Scientist: The target is a putative lipoprotein from a Campylobacterota bacterium: MKPQPKKESWVVLIKSPKIKFHDIGYIIKDGEDVTLQLYSAGTAVESFEINHFICTRDGCMRKSSFNAEYLNSAYDDDLLKDLLMRRPIFDGKNLQKLQDGFEQKIKSKEYDILYKVTVDTLYFKDKKNHILFKLKRQ

The starting binder is a nanobody, numbered sequentially rather than by an antibody scheme: QVQLQESGGGLVQAGGSLRLSCAASGSIDSKYAMGWYRQAPGKQREFVAISDSRGTLYAGSVKGRFTISRDNAKNTVYLQMNSLEPEDTAVYYCNVRRFLDNYWGQGTQVTVSA

In silico complex, binder last:
Amino acid sequence: MKPQPKKESWVVLIKSPKIKFHDIGYIIKDGEDVTLQLYSAGTAVESFEINHFICTRDGCMRKSSFNAEYLNSAYDDDLLKDLLMRRPIFDGKNLQKLQDGFEQKIKSKEYDILYKVTVDTLYFKDKKNHILFKLKRQ
Amino acid sequence: QVQLQESGGGLVQAGGSLRLSCAASGSIDSKYAMGWYRQAPGKQREFVAISDSRGTLYAGSVKGRFTISRDNAKNTVYLQMNSLEPEDTAVYYCNVRRFLDNYWGQGTQVTVSA
């Protein structure tokens, strides 16, 4: 029925109150649907499937519920999807172009974000909520 | 491996009701999410409803008119569709998923005439 989705390999670093991970992950894009699969020593240990909702190993939930449980309840519903698609977040707020990508610095009462995307990397850090998410193309 | 068999589609007049069924073969437990998606001609597949251990979720366009339920003893999920509208016309797909597993049925046509 459809072409197989592309599977891209990344070194993934996640440091947050809920998740600590540093190993290989795969990002699989299928139209507007995106999945991050996390592997430790060759074994799949977690999956975040994002479509209308977000499914984890433990079940599916609304995007706002995912943000409240795993990220920050003040983030917009599309934040995780935008990170995995390596697109601007918060509708492009404070977007500054770089030679090989872009960055955004977004500060409010609820978060303090530095987000930088290049061809081969992604860096997302929220200093206020102690969330770090990094991708490096393998 | 999980194989899915949908049934219950057909032609119905606006305002009518249909009940879709999807039977799953293989080892399925309550941790699997079972649900329904639909695709109208020329449109992208869209979410309809899902049932898992956390409860149920519905697309806004069907909330209040459609009810998902499941019978874990039979590995079967149902979609009761009431107050059908022509805009509900689509192929309806059963979906069963858990972690890295993601299975789709062949689809069943639902056509709602004015």
């Amino acid at each position: 029925m459809k072409p197989q989705p592309k599977k891209e390999s990344w070194v993934v670093l996640i440091k947050s109150p809920k998740i600590k991970f540093h190993d290989i992950g795969y990002i699989i894009k299928d139209g507007e649907d995106v999945t991050l699969q996390l592997y430790s020593a060759g074994t799949a240990v977690e999956s975040f499937e994002i479509n209308h909702f977000i499914c984890t190993r433990d079940g599916c939930m609304r995007k706002s519920s995912f943000n409240a449980e795993y990220l920050n309840s003040a983030y917009d519903d599309d934040l995780l999807k935008d990170l995995l698609m390596r697109r601007p977040i918060f509708d492009g707020k404070n977007l500054q172009k770089l030679q090989d990508g872009f960055e955004q610095k977004i500060k409010s009462k609820e978060y303090d974000i530095l987000y930088k995307v290049t061809v081969d990397t992604l860096y997302f850090k929220d200093k206020k909520n102690h969330i770090l998410f990094k991708l490096k193309r393998q | 491996q999980v194989q899915l068999q949908e049934s219950g589609g057909g032609l119905v007049q606006a305002g009518g009701s249909l009940r879709l069924s999807c039977a799953a073969s293989g080892s399925i437990d309550s941790k699997y999410a079972m649900g329904w998606y639909r695709q109208a001609p020329g449109k992208q597949r869209e979410f309809v409803a899902i049932s898992d251990s956390r409860g149920t979720l519905y697309a806004g366009s069907v909330k209040g008119r459609f009810t998902i339920s499941r019978d874990n003893a039979k590995n079967t999920v149902y979609l009761q569709m009431n107050s059908l509208e022509p805009e509900d016309t689509a192929v309806y797909y059963c979906n069963v998923r858990r972690f890295l597993d993601n299975y789709w049925g062949q689809g069943t046509q639902v056509t709602v005439s004015a």

Where does it sit?

Colleague: On target strands bearing Q37, A44 to S47, E49 and G59 to M61, the loop residues H52, F53, R57, D58 and R62, and helical E69. Every structure and binding outcome here is predicted rather than measured.

Scientist: True or false: the mutation R97S weakens predicted binding.

Colleague: True, greatly. The binder's R97, in CDR3, forms a salt bridge with target E49. Serine is short and uncharged, and this candidate has no reliable pose, suggesting the bridge is an anchor.

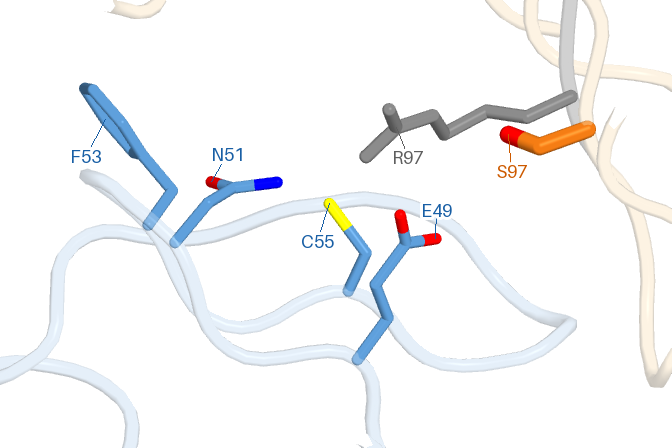
R97S near target E49, N51, F53 and C55, with the old side chain gray, the new one orange and target residues blue. Each close-up shows one of several predicted models, with close polar atoms joined by dashes; only those that persist from model to model count as bonds in the text.

Scientist: What is the expected outcome of R54Y with L100W?

Colleague: Likely far poorer binding. In CDR2, R54 lies against target G59 and M61 and pairs with E69; in CDR3, L100 rests on target Q37 and A44. With the aromatics, no convincing complex emerges. Lost charge or added bulk could be responsible.

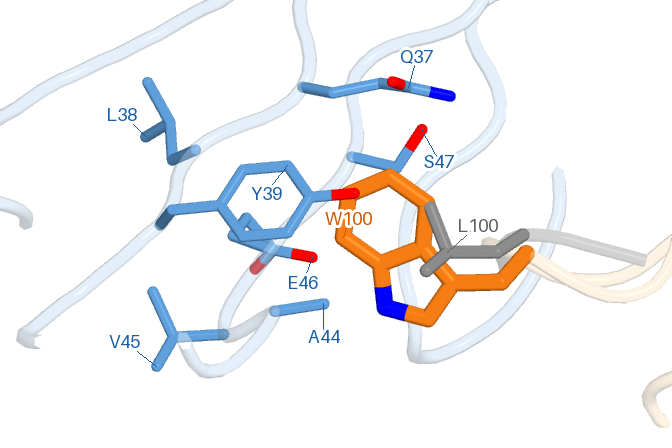
L100W near target Q37, Y39 and A44.

Scientist: Would you expect D52W with L57G to help engagement?

Colleague: No, they should hinder it. Both are in CDR2: D52 hydrogen-bonds to the backbone of target C60, and L57 covers target F53, M61 and R62. Tryptophan may crowd the first spot while glycine empties the second, but the pose is too uncertain to tell.

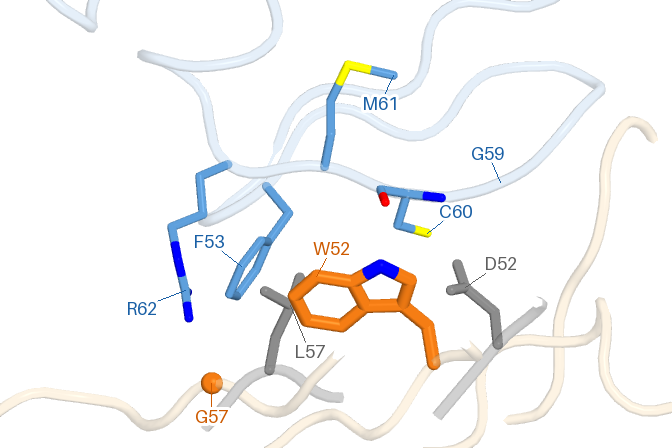
D52W and L57G near target F53, C60, M61 and R62.

Scientist: How do A33Y and I50Y affect the thermodynamics of binding?

Colleague: Predicted favourability goes down. A33 in CDR1 only grazes target C60, while I50 in CDR2 leans on target F53. The candidate finds no dependable placement, perhaps for lack of room for the rings.

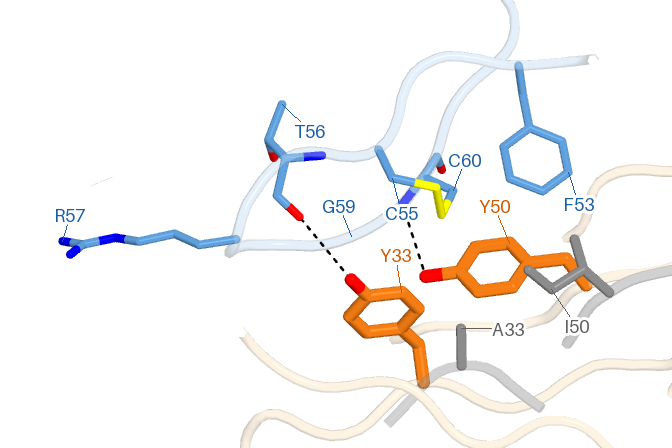
A33Y and I50Y near target F53, C55 and C60.

Scientist: Would R54L with A59I make the binder better?

Colleague: Probably not; it looks worse. Leucine cannot reproduce R54's salt bridge to target E69, and isoleucine enlarges a CDR2 residue that just brushes target H52. The docking becomes uncertain, and either mutation could be the cause.

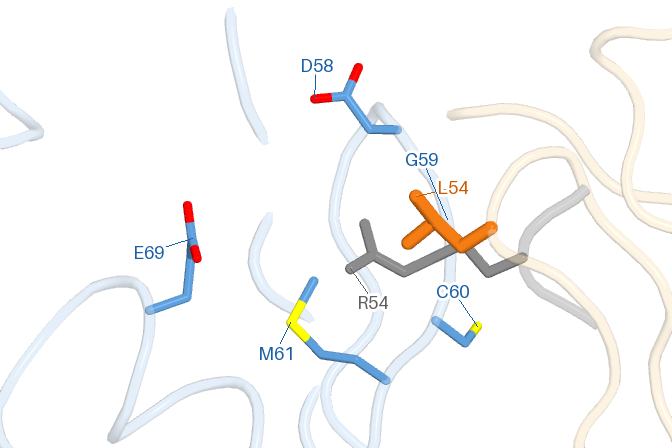
R54L near target G59, M61 and E69.

Scientist: True or false: D52S weakens predicted binding.

Colleague: False, it strengthens it. Serine keeps the hydrogen bond to target C60's backbone, and the binder's S53 gains one to the backbone of target D58. Shedding a negative charge near that aspartate may let CDR2 settle. This becomes the working design.

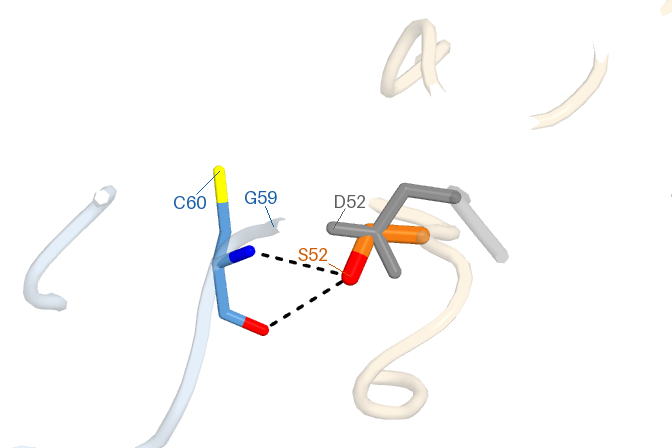
D52S near target G59 and C60.

Scientist: What is expected of R97N against that working design?

Colleague: Binding is likely severely impaired, with no trustworthy pose. Asparagine can form hydrogen bonds, but it lacks the reach and charge with which arginine holds target E49.

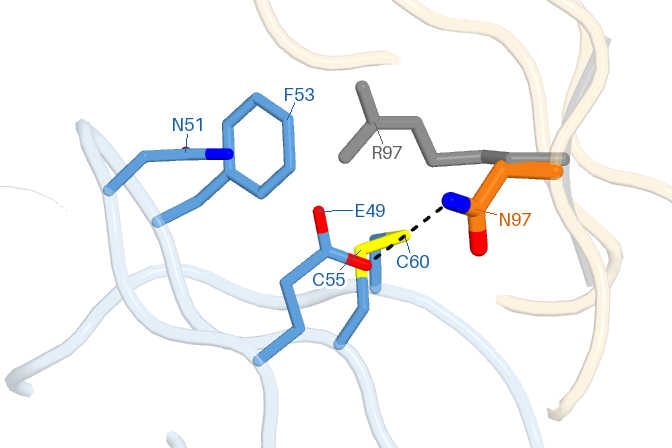
R97N near target E49, N51 and C55.

Scientist: Would you expect S53Y to help?

Colleague: No, it should hinder engagement. At this CDR2 position, tyrosine retains the hydrogen bond to target D58's backbone and adds packing against that residue. The contacts don't explain the decline, and more contact need not mean a better design.

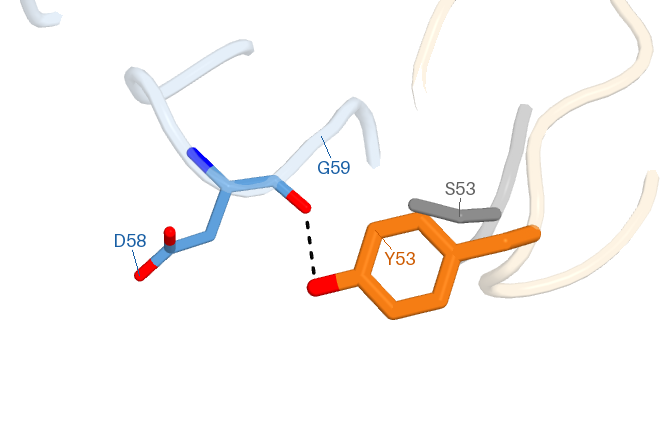
S53Y near target D58 and G59.

Scientist: What do G55N and L57N do to the favourability of binding?

Colleague: It falls steeply in the prediction, leaving no clear binding mode. G55 in CDR2 skims target C60, and L57 now sits on target M61 and R62. Asparagine might restrict the loop at the first position or be too polar for the second.

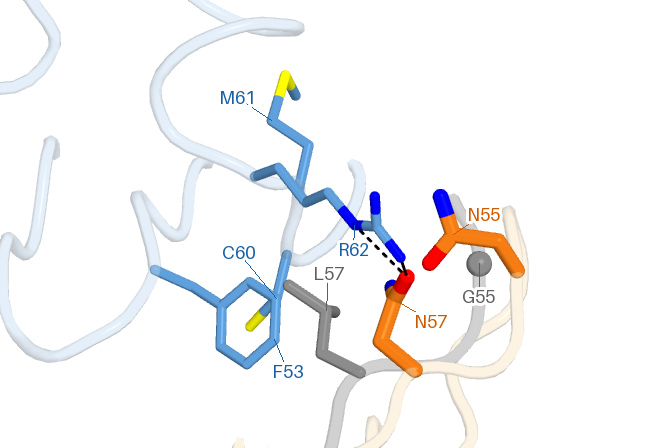
G55N and L57N near target F53, C60, M61 and R62.

Scientist: Would L57E with R97G be an improvement?

Colleague: Probably not; it looks much worse and cannot be placed reliably. Glutamate could in principle pair with target R62, but it replaces leucine's hydrophobic contact with M61. Glycine meanwhile removes the bridge to target E49, which may be damage enough.

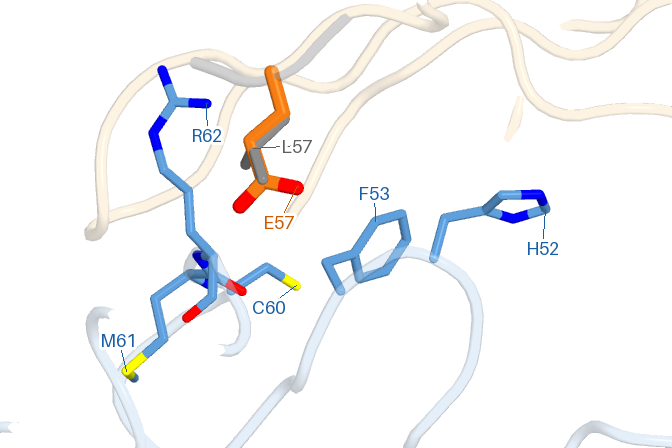
L57E laid onto the earlier design's pose, near target F53, M61 and R62.

Scientist: True or false: L57Y with F99W weakens predicted binding.

Colleague: True, by a wide margin. F99 in CDR3 lies along target A44 to S47 and against target R57, while the binder's L57 meets M61 and R62. Both side chains grow, and no firm pose remains, so one or both spots may be tight.

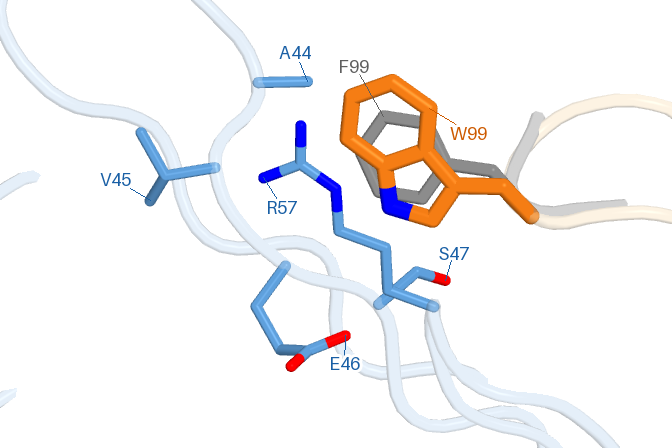
F99W near target A44 to S47 and R57.

Scientist: What is the expected outcome of L57R alone?

Colleague: Likely far weaker binding, without a settled pose. The leucine on target M61 and R62 gives way to a long, positive side chain, which plausibly packs poorly and repels R62.

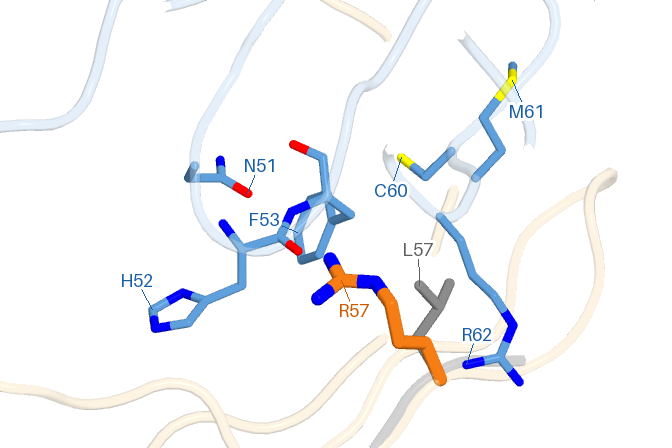
L57R laid onto the earlier design's pose, near target F53, M61 and R62.

Scientist: Would you expect D29N with F99M to help?

Colleague: Yes, they should. Position 29, in CDR1, makes no lasting target contact before or after. M99 keeps phenylalanine's partners, target A44 to S47 and R57. Elsewhere, the binder's S52 gains packing on target G59, its L57 on target C60, and its R98 hydrogen-bonds to target R57's backbone. Flexible methionine may allow a closer fit, though the credit can't be divided. Both mutations join the working design.

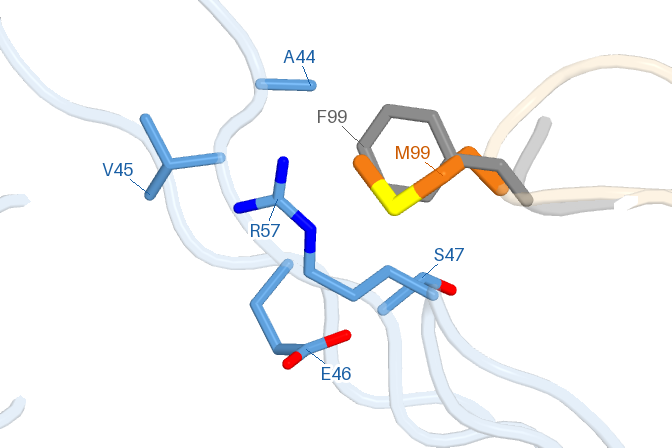
F99M near target A44 to S47 and R57.

Scientist: How do R54Q and R97H affect favourability?

Colleague: It is predicted to drop sharply, and the placement is unresolved. Neutral glutamine and mostly neutral histidine replace the arginines paired with target E69 and E49, presumably forfeiting both salt bridges.

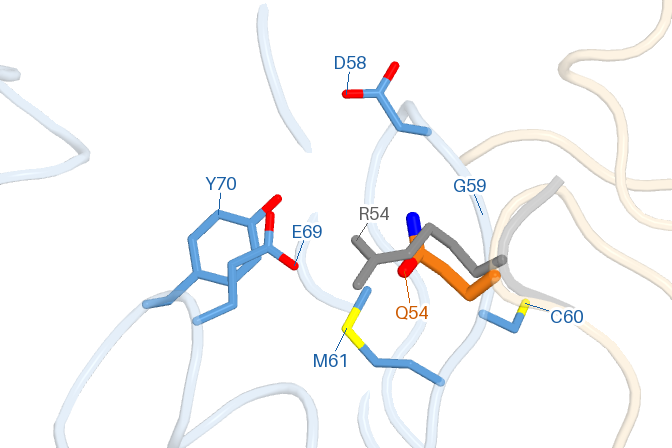
R54Q laid onto the earlier design's pose, near target G59, M61 and E69.

Scientist: Would L57K make the binder better?

Colleague: Probably not; it looks far worse. Leucine here touches target F53, C60, M61 and R62, whereas lysine yields no credible complex. As with arginine, a positive charge seems ill suited to a largely hydrophobic patch beside R62.

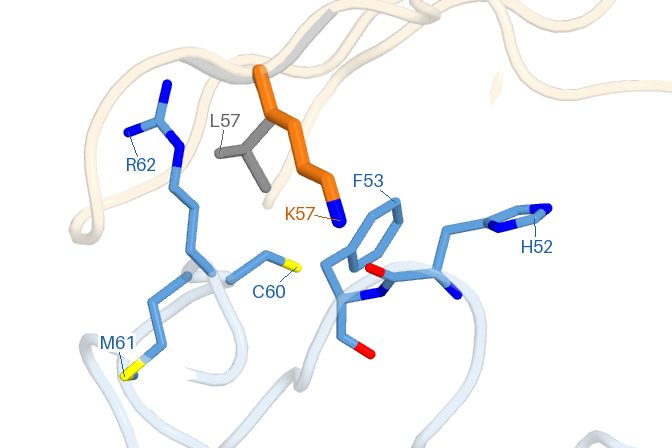
L57K laid onto the earlier design's pose, near target F53, M61 and R62.

Scientist: True or false: R54K with L57I weakens predicted binding.

Colleague: False, it becomes stronger. K54 preserves the bridge to target E69 and the packing on G59 and M61, and also reaches D58. I57 stays on target F53, M61 and R62, though it lets go of C60. Each keeps its position's chemistry in a new shape, and either could supply the gain. The working design takes both.

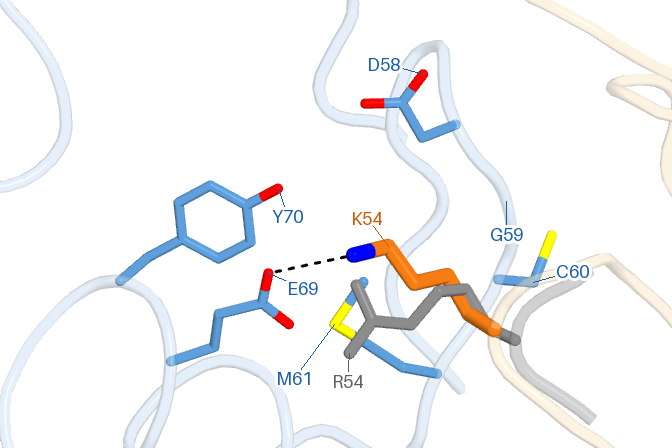
R54K near target D58, G59, M61 and E69.

Scientist: What outcome is expected for I57W with R98E?

Colleague: Likely much weaker binding, with the pose in doubt. Tryptophan may be too large for isoleucine's place on target F53, M61 and R62. In CDR3, R98 hydrogen-bonds to target R57's backbone, and reversing its charge near target D58 could also hurt.

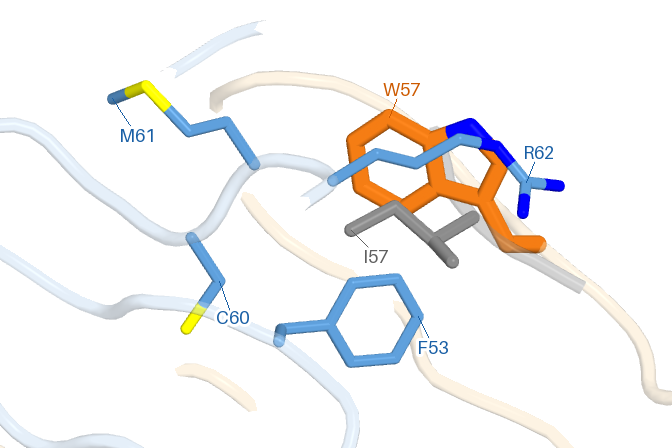
I57W near target F53, M61 and R62.

Scientist: Would you expect R97S to help in the present working design?

Colleague: No, it should hinder engagement badly. The bridge to target E49 goes, and again no reliable pose appears. The improvements elsewhere apparently cannot make up for it.

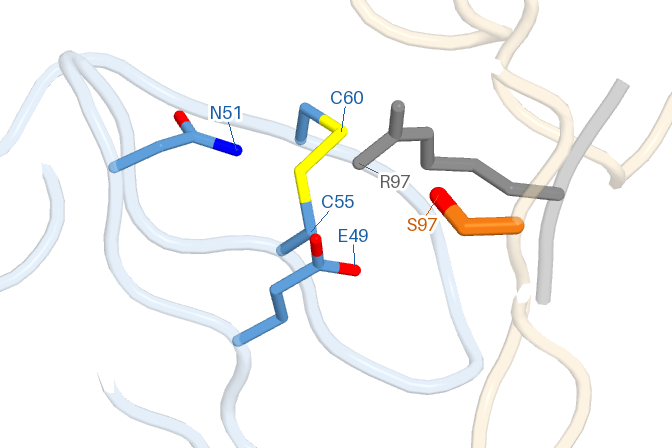
R97S near target E49, N51 and C55.

Scientist: Which design comes out best overall?

Colleague: The one carrying D29N, D52S, R54K, L57I and F99M: QVQLQESGGGLVQAGGSLRLSCAASGSINSKYAMGWYRQAPGKQREFVAISSSKGTIYAGSVKGRFTISRDNAKNTVYLQMNSLEPEDTAVYYCNVRRMLDNYWGQGTQVTVSA

It is predicted to bind far better than the start, with a confidently modelled interface that also includes a salt bridge from its K31 to target D58.

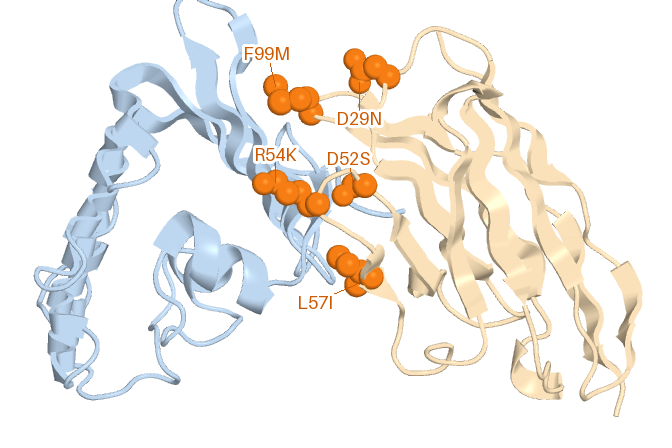
The whole final complex, with the target pale blue, the binder pale orange and side chains that differ from the start as orange spheres.

Scientist: So what does this target want from a binder?

Colleague: The predictions favor positive side chains facing its acidic residues: arginine at binder position 97 for E49, the best-supported requirement, and lysine or arginine at 54 for E69. They favor isoleucine or leucine at 57 against target F53, M61 and R62, with the binder's F47 and I50 also covering F53. Small serines at binder 52 and 53, along with R98, bond to the target's backbone, while the binder's M99 and L100 cover the strand surface around A44.

They argue against losing R97's charge, putting positive charge at binder 57, or placing tyrosine at binder 53. Every candidate that introduces a large aromatic fares worse, as do those with glycine or polar residues at 57, though most of that evidence comes from paired mutations.